Side-chain swaps in a nanobody designed against a Rossellomorea marisflavi CdiI domain protein

The target is the CdiI immunity protein domain-containing protein of Rossellomorea marisflavi, modelled with this sequence: MNLESKLEMFKYFLECYFNESANYEGLEELVNVFNEEQIDYRIRLYKELTYILNADHIDYAQDFIWIYGKRKMSKDKVYWLIELIQENVKTY

The starting binder is a nanobody (VHH) with this sequence: EVQLVESGGGLVQAGGSLGLSCSASGLTFSSNAMGWYRQAPGKQREFVARIYTTGLTSYADTVKGRFTISRDNAKNTVYLQMNSLKPEDTAVYYCSSETYDGNEYWGQGTLVTVSS

Folding the sequences together gives this model.
Amino acid sequence: MNLESKLEMFKYFLECYFNESANYEGLEELVNVFNEEQIDYRIRLYKELTYILNADHIDYAQDFIWIYGKRKMSKDKVYWLIELIQENVKTY
Amino acid sequence: EVQLVESGGGLVQAGGSLGLSCSASGLTFSSNAMGWYRQAPGKQREFVARIYTTGLTSYADTVKGRFTISRDNAKNTVYLQMNSLKPEDTAVYYCSSETYDGNEYWGQGTLVTVSS
Repeated sequence: MNLESKLEMFKYFLECYFNESANYEGLEELVNVFNEEQIDYRIRLYKELTYILNADHIDYAQDFIWIYGKRKMSKDKVYWLIELIQENVKTY
Repeated sequence: EVQLVESGGGLVQAGGSLGLSCSASGLTFSSNAMGWYRQAPGKQREFVARIYTTGLTSYADTVKGRFTISRDNAKNTVYLQMNSLKPEDTAVYYCSSETYDGNEYWGQGTLVTVSS
């Protein structure tokens, strides 16, 4: 299974929530809106982001965010993004 | 000091195929996203394809399924395989290089003409 297929919920989040028109200041509110999604979507997002961190795929995540989120992010900003999402997404 | 040199352009009949190459020098090739843009007469330059440092790719909707971008980091070369060519694909094709800090480099272009 390739890495893109393991990140389908992160892709959905980037395309539908944290997309071209979003900004960093509004990110926490976007995650709060995402908490209205089905519980399995929220759990999957959390787990996919954990996989990026545990497998040290930050370079891949940068390109992934450029492709699907339409923005170039530094590695430090990608870590910040993941932490913010994981702190605010409700997996229960 | 950075140079991007395209090759492979020419005349091809509609429905045919053509492969473009771009050789890069004066940069750390493996650290750059590489891409192709095109400019038809009287039109603005438009995005065609990009290949990222990790091997991910993106394509303009007008070329998806027909064009394939690839890279060979050992040869500092990016390729564009163009299949099922249409007269609308006629343009000067430019190789590009981009970094995450915003540096951009461009080649001089290679002309592709697609005739019926």

The site centres on a helical stretch of the target, where acidic Asp59 and Asp63 lie among Tyr60, Gln62, Trp66 and Ile67, with Lys72 in the loop beyond. Binder CDR2 meets the helix through Arg50, Tyr52, Thr54 and Leu56, and Ala33 of CDR1 rests against target Trp66. In CDR3, Glu98 and Tyr100 reach both Trp66 and Lys72 of the target. Numbering is sequential along each chain and follows no antibody scheme.

Every structure and binding outcome here is computed, and none comes from measurement. Each variant carries one or more swaps in the binder and is compared with the reference, the best design up to that point.

1. The first swap is Tyr52→Met, in CDR2, where the tyrosine lies against target Asp63, Trp66 and Ile67. No effect on affinity is expected, and the starting design remains the reference. Methionine covers the same residues, although binder Arg50 loses its contact with target Trp66. A flexible nonpolar chain seems able to stand in for the aromatic ring.

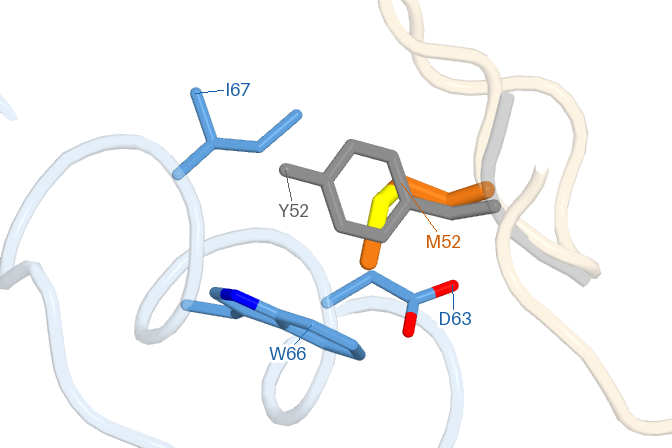
Tyr52→Met beside target Asp63, Trp66 and Ile67, with the old side chain in gray, the new one in orange and target residues in blue. Here and below, any dashes link polar atoms that lie close in one sampled model; the text follows the consensus of the predictions, so the two can differ.

2. Thr99→Asn changes a CDR3 residue that only grazes target Lys72. In its presence, predicted binding appears enhanced, and the variant becomes the reference. Asparagine makes equally marginal contact with Lys72 in this model, so the contacts do not explain the gain.

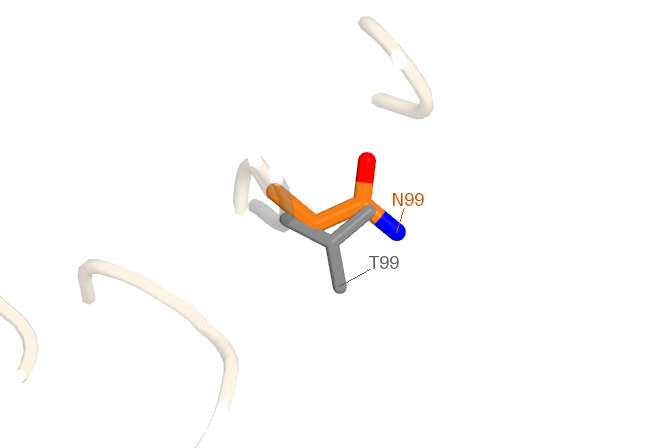
Thr99→Asn, with no target residue near enough to be drawn.

3. Tyr52→Met + Thr53→Arg alters adjacent CDR2 residues: the tyrosine covers target Asp63, Trp66 and Ile67, and the threonine hydrogen-bonds to Asp63. All told, this variant is predicted to bind more strongly, and both swaps are carried forward. Met52 keeps the tyrosine's partners, while Arg53 forms salt bridges with target Asp59 and Asp63, lies against Asp59, and hydrogen-bonds to its backbone and to Gln62. Binder Leu56 and Ser58 also gain contact with target Glu4 and Ile67, respectively. Since Met52 alone is neutral in the starting design, the likelier source of the gain is arginine, whose positive charge complements this acidic face.

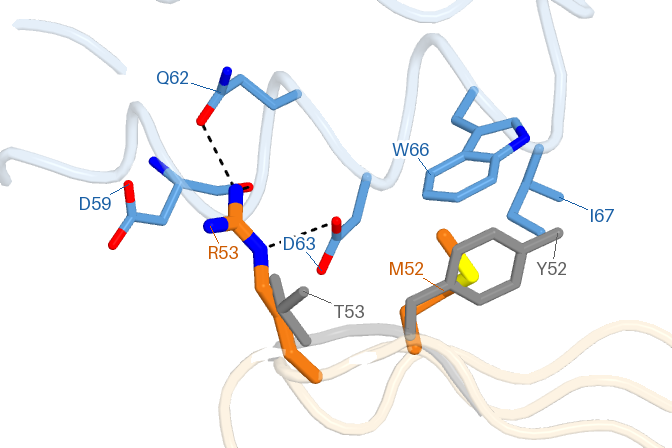
Tyr52→Met + Thr53→Arg with target Asp59, Gln62, Asp63, Trp66 and Ile67.

4. Asn32→Tyr + Ser58→Asp replaces a CDR1 asparagine with no consistent target contact and a CDR2 serine that touches target Ile67. The expected effect on affinity is beneficial, and both swaps enter the reference. Tyr32 finds no stable partner either, and Asp58 still touches Ile67. The contacts reveal neither the cause nor which swap is responsible.

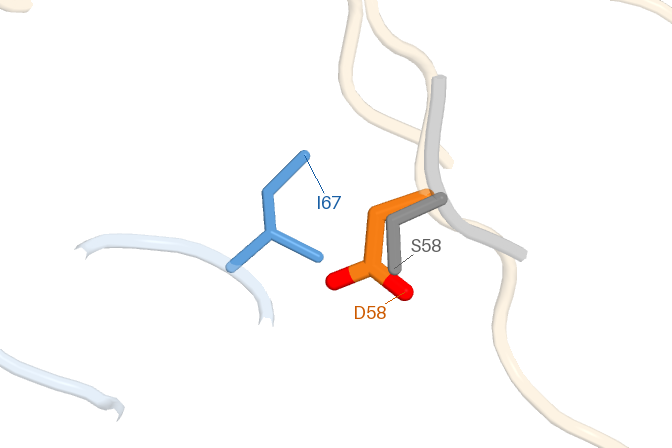
Ser58→Asp beside target Ile67.

5. Leu56→Arg replaces a CDR2 leucine nestled among target Glu4, Tyr60, Asp63, Phe64 and Ile67. With this swap, predicted binding appears greatly diminished, and the reference stands. The model yields no reliable placement, so new contacts cannot be assigned. A long, charged side chain probably suits this largely hydrophobic patch poorly, despite the acidic residues nearby.

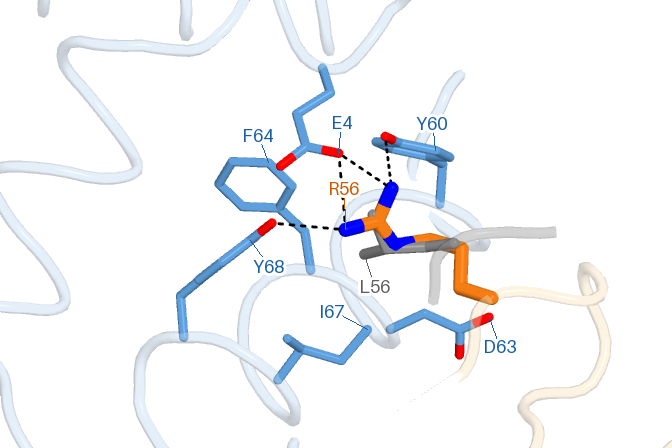
Leu56→Arg with target Glu4, Tyr60, Asp63, Phe64, Ile67 and Tyr68.

6. Arg50→Ser + Tyr100→Asn spans CDR2 and CDR3. Arg50 has no persistent target contact in the reference, whereas Tyr100 lies against target Gln62, Trp66 and Lys72 and hydrogen-bonds to Asp63 and to the backbone of Gln62 and Asp63. Overall, the variant is predicted to bind far more weakly and is dropped. Ser50 remains unengaged, Asn100 only skims target Gln62, Trp66, Lys72 and Met73, and binder Asn99 loses a backbone hydrogen bond to Lys72 that is present in the reference. Removal of the tyrosine is the likelier cause, although the swaps are not separated.

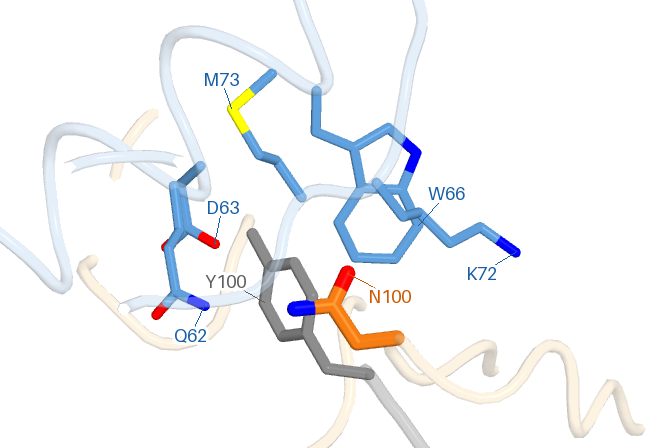
Tyr100→Asn with target Gln62, Asp63, Trp66, Lys72 and Met73.

7. Tyr100→Arg changes only that tyrosine, which links the target helix to target Lys72. The computed effect on affinity is detrimental, and the reference is unchanged. Arginine keeps contact with target Gln62 and hydrogen-bonds to the Met73 backbone, but gives up Asp63, Trp66 and Lys72, and the backbone bond from binder Asn99 disappears. The new bond apparently cannot repay the lost ring packing and polar contacts.

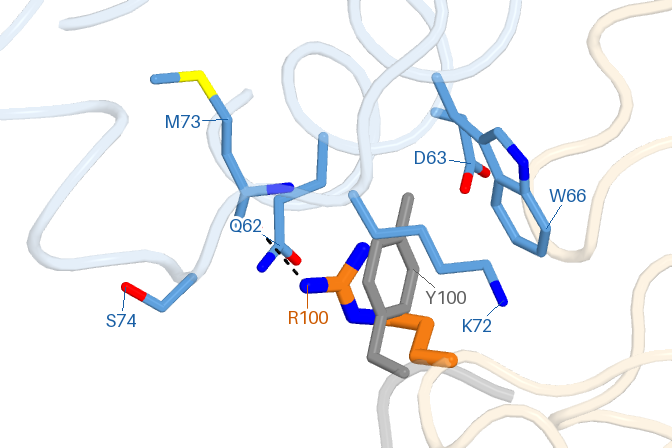
Tyr100→Arg with target Gln62, Asp63, Trp66, Lys72, Met73 and Ser74.

8. Asn99→Lys replaces the CDR3 residue whose backbone hydrogen-bonds to target Lys72. In its presence, modelled binding appears sharply diminished, so Asn99 stays. Lys99 loses the bond and scarcely reaches Lys72. Repulsion between the lysines, or a change in loop shape, could account for the result.

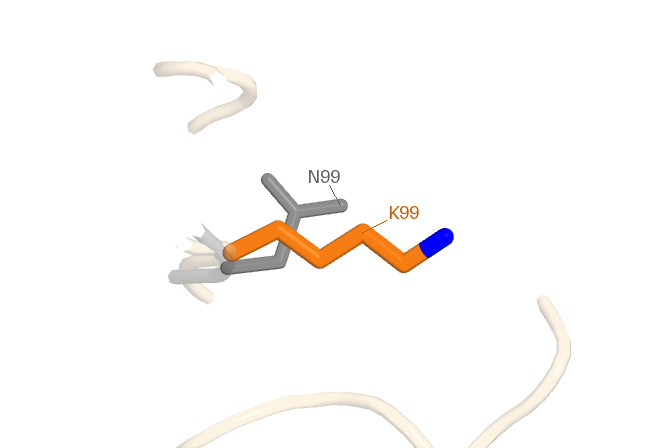
Asn99→Lys, with no target residue within drawing distance.

9. Thr57→Ala + Tyr100→Trp trims a CDR2 threonine that brushes target Ile67 and enlarges the ring that engages target Gln62, Asp63, Trp66 and Lys72. All told, the variant is expected to bind more weakly and is not kept. Ala57 has no lasting contact, while Trp100 lies against Gln62, Trp66 and Lys72 without the tyrosine's hydrogen bonds. Aromatic bulk alone may be insufficient, though Ala57 could share in the loss.

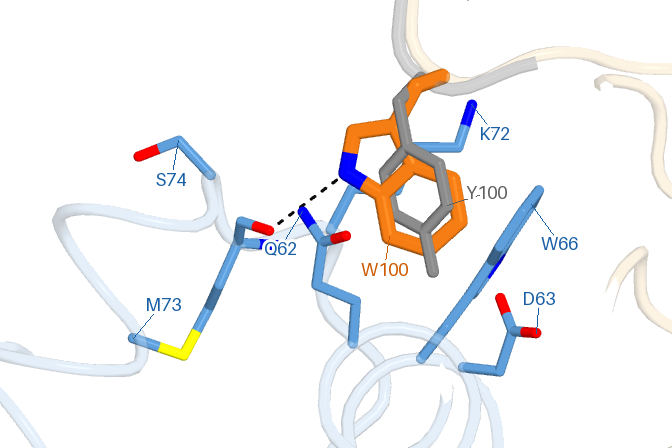
Tyr100→Trp with target Gln62, Asp63, Trp66, Lys72, Met73 and Ser74.

10. Asp58→Ile + Tyr100→Ile replaces the aspartate beside target Ile67 and the tyrosine bonded to target Gln62 and Asp63. The predicted effect on affinity is strongly detrimental, and the reference holds. Ile58 still touches Ile67, but Ile100 retains only target Lys72. Binder Arg53 also loses its packing and salt bridge with target Asp59, and binder Asn99 its bond to Lys72. These losses point toward position 100 without isolating it.

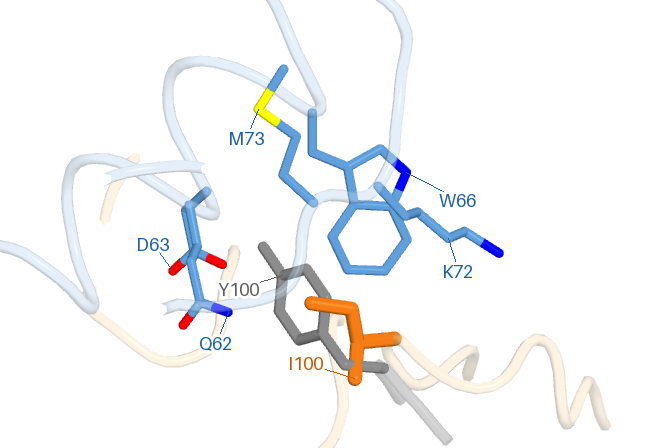
Tyr100→Ile with target Gln62, Asp63, Trp66, Lys72 and Met73.

11. Tyr100→Leu + Gly102→Asn changes the same helix-bound tyrosine and a CDR3 glycine in glancing contact with target Lys72. With both present, predicted binding appears unaffected, and the reference is retained. Leu100 rests on target Trp66 and Lys72 without the tyrosine's hydrogen bonds, while Asn102 adds a hydrogen bond to Lys72. That bond may offset a loss at position 100, or leucine may itself be adequate; neither swap is tested alone.

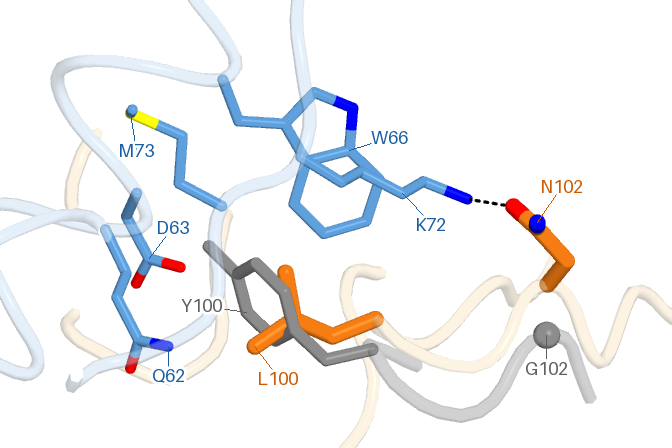
Tyr100→Leu + Gly102→Asn with target Gln62, Asp63, Trp66, Lys72 and Met73.

12. Tyr100→Trp + Gly102→Glu again replaces the tyrosine on the target helix and the glycine at the edge of target Lys72. Taken together, the swaps give a variant predicted to bind far more weakly, and neither is adopted. Trp100 contacts target Gln62, Asp63, Trp66 and Lys72 but makes no hydrogen bonds to them. Glu102 forms no salt bridge with Lys72, and binder Leu56 loses target Glu4. The missing bonds and an unpaired charge near an acidic target may both contribute.

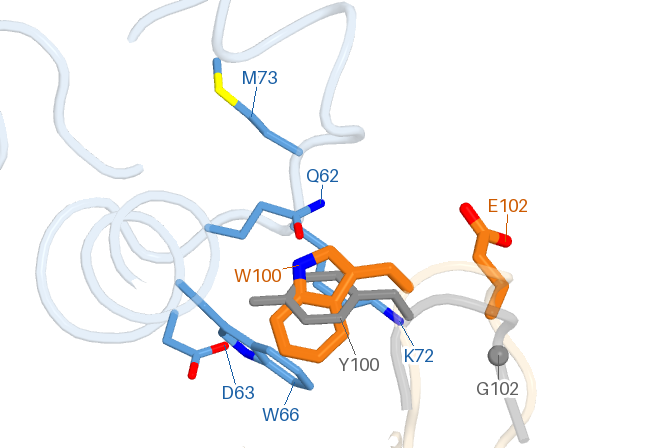
Tyr100→Trp + Gly102→Glu with target Gln62, Asp63, Trp66, Lys72 and Met73.

13. Tyr100→Lys puts a flexible cation in place of the ring lying against target Gln62, Trp66 and Lys72. The expected effect on affinity is severely detrimental, and Tyr100 stays. No trustworthy binding geometry emerges. As with arginine, the likely difficulty is loss of the ring combined with a positive charge close to target Lys72.

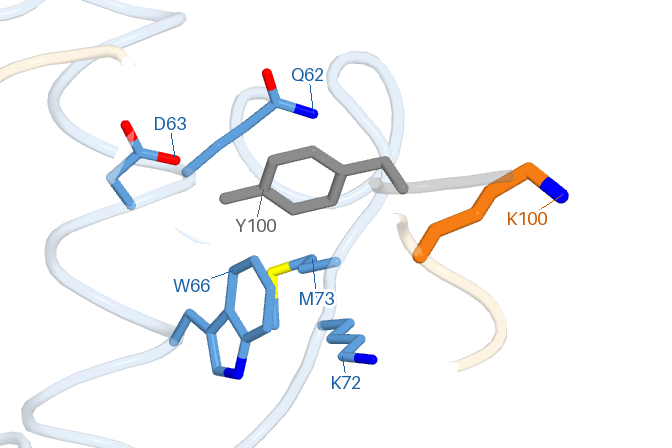
Tyr100→Lys with target Gln62, Asp63, Trp66, Lys72 and Met73.

14. Arg53→Thr + Thr57→Ile changes the CDR2 arginine that engages target Asp59, Gln62 and Asp63, along with the threonine that brushes target Ile67. In their presence, computed binding appears diminished, and the reference stands. Thr53 only grazes Asp63, and Ile57 remains marginal to Ile67. Loss of the salt bridges is the most plausible cause, though an effect of Ile57 is not excluded.

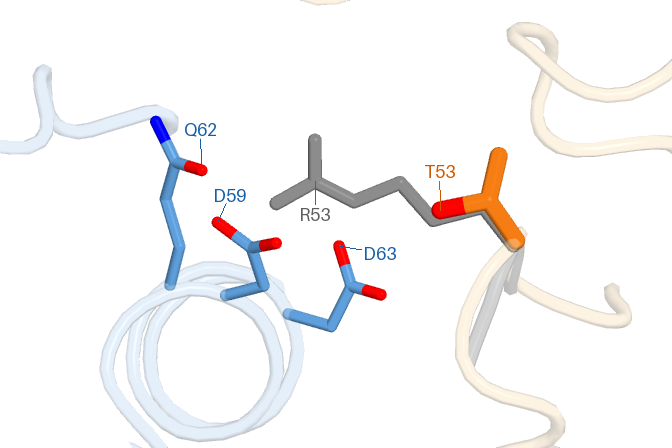
Arg53→Thr with target Asp59, Gln62 and Asp63.

15. Met52→Tyr + Arg53→Thr restores the starting residues where methionine covers target Asp63, Trp66 and Ile67 and arginine bridges target Asp59 and Asp63. All told, the variant is predicted to bind more weakly and is set aside. Tyr52 keeps the methionine's partners, but Thr53 hardly reaches Asp63, and binder Leu56 loses target Glu4. Read with variants 1, 3 and 14, this supports Arg53 as the more important member of the pair.

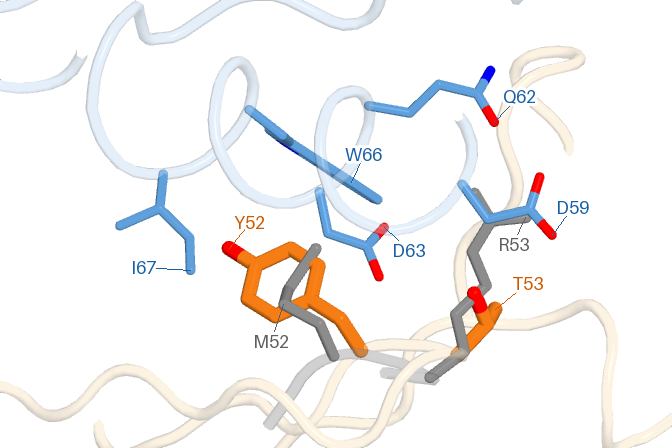
Met52→Tyr + Arg53→Thr with target Asp59, Gln62, Asp63, Trp66 and Ile67.

16. Ala33→Glu + Gly102→Pro replaces the CDR1 alanine on target Trp66 and the CDR3 glycine that skims target Lys72. The modelled effect on affinity is detrimental, and neither swap is kept. Both positions retain their contacts, but binder Asn99 loses its backbone bond to Lys72. A carboxylate may sit poorly against the tryptophan ring, or proline may distort CDR3; the pair does not distinguish these explanations.

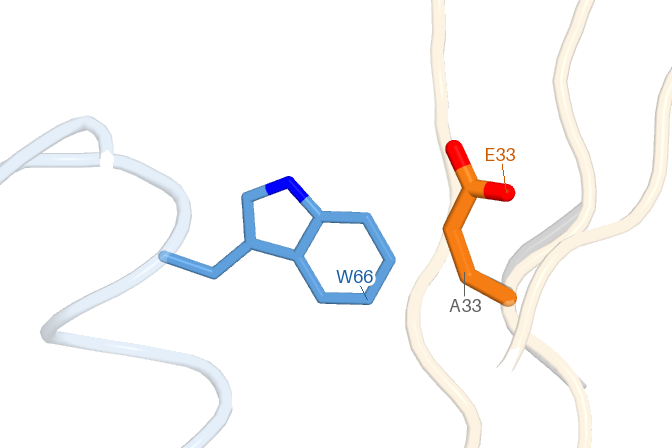
Ala33→Glu beside target Trp66.

17. Thr54→Ser + Tyr100→Ser shortens residues that both hydrogen-bond to target Asp63. Thr54, in CDR2, also lies against target Asp59, Tyr60 and Asp63. With these swaps, predicted binding appears greatly diminished, and the reference is unchanged. Ser54 keeps the hydrogen bonds but loses Asp59, while Ser100 merely brushes target Gln62 and Lys72. Binder Leu56 loses target Ile67, and binder Asn99 its bond to Lys72. The larger contact loss is at position 100, which probably dominates, although the threonine methyl may also matter.

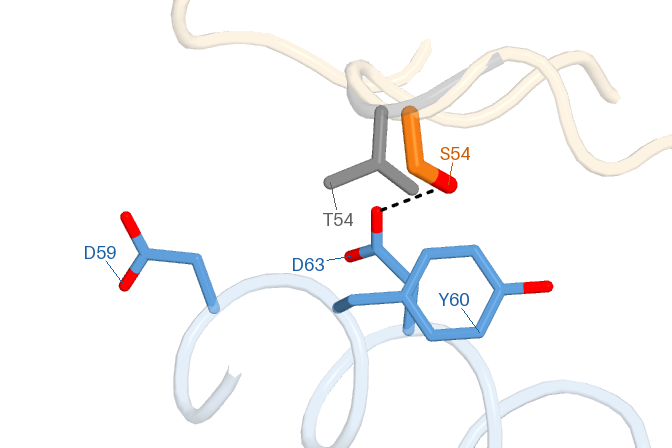
Thr54→Ser with target Asp59, Tyr60 and Asp63.

18. Glu98→Leu replaces a CDR3 glutamate that rests on target Trp66 and forms a salt bridge with target Lys72. Overall, the variant is expected to bind more weakly, so Glu98 stays. Leucine preserves the Trp66 contact but cannot pair with the lysine, and binder Leu56 loses target Glu4. The negative charge therefore seems to add something that packing alone does not.

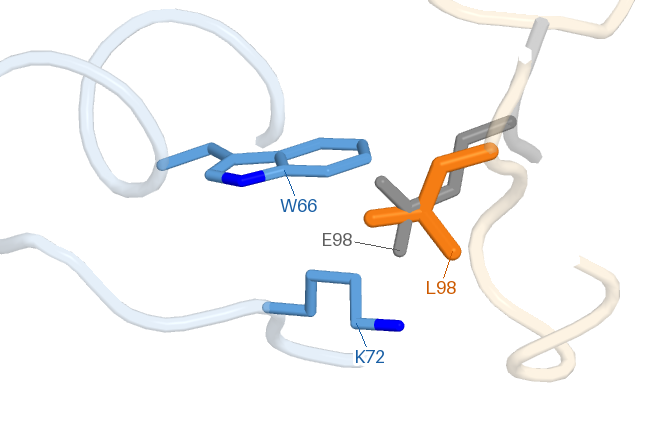
Glu98→Leu with target Trp66 and Lys72.

19. Asp58→Asn neutralizes the CDR2 aspartate that touches target Ile67. In its presence, predicted binding appears unaffected, and the reference keeps Asp58. Asparagine makes the same contact, suggesting that a negative charge is not needed here.

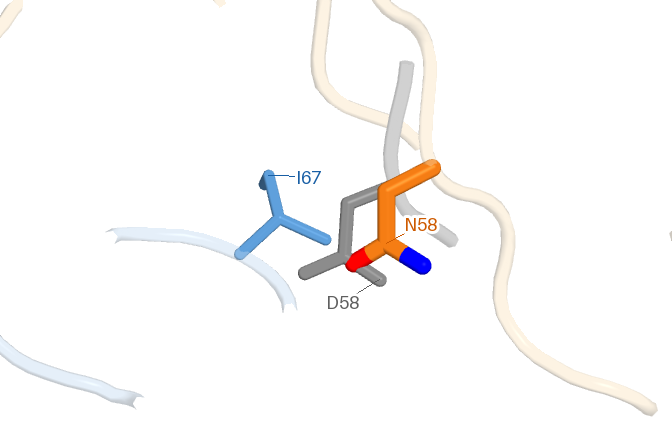
Asp58→Asn beside target Ile67.

The best design overall is variant 4, which differs from the start by Asn32→Tyr + Tyr52→Met + Thr53→Arg + Ser58→Asp + Thr99→Asn. It is predicted to bind far better than the starting nanobody, and its interface is modelled with moderate confidence. Its sequence is: EVQLVESGGGLVQAGGSLGLSCSASGLTFSSYAMGWYRQAPGKQREFVARIMRTGLTDYADTVKGRFTISRDNAKNTVYLQMNSLKPEDTAVYYCSSENYDGNEYWGQGTLVTVSS

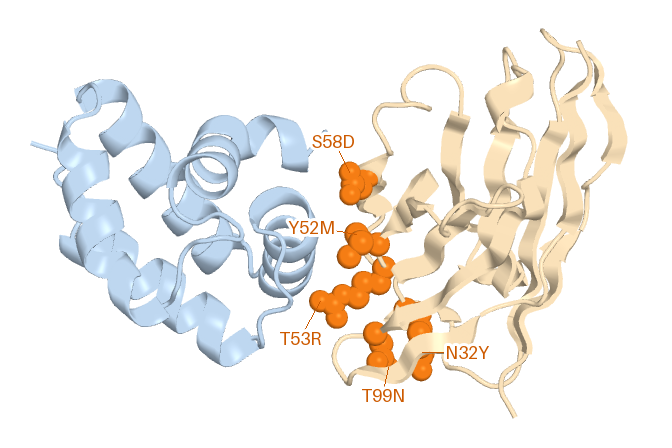
The whole final complex, with the target in pale blue, the binder in pale orange and side chains that differ from the start as orange spheres.

The predictions favor a binder that complements the target's charges while covering the nonpolar face of its helix. In CDR2, this means arginine at 53 for target Asp59 and Asp63, threonine at 54 hydrogen-bonding to Asp63, and leucine at 56 against target Tyr60, Phe64 and Ile67. Either methionine or tyrosine at 52 can cover target Trp66 and Ile67, and a small alanine at CDR1 position 33 also fits against Trp66.

In CDR3, they favor glutamate at 98 to pair with target Lys72, asparagine at 99, and tyrosine at 100, the only residue tried there that combines packing with hydrogen bonds to the helix. Leu100 accompanied by Asn102 is the sole replacement that keeps level with it. Binder Tyr32 and Asp58 help as a pair, for reasons the contacts leave open.

The predictions disfavor positive charge at binder positions 56, 99 and 100, even though it suits 53, and they disfavor giving up the salt bridges at 53 or 98. Small polar residues, isoleucine or tryptophan at 100, glutamate at 33, and glutamate or proline at 102 also warrant caution, although that evidence comes only from combined swaps.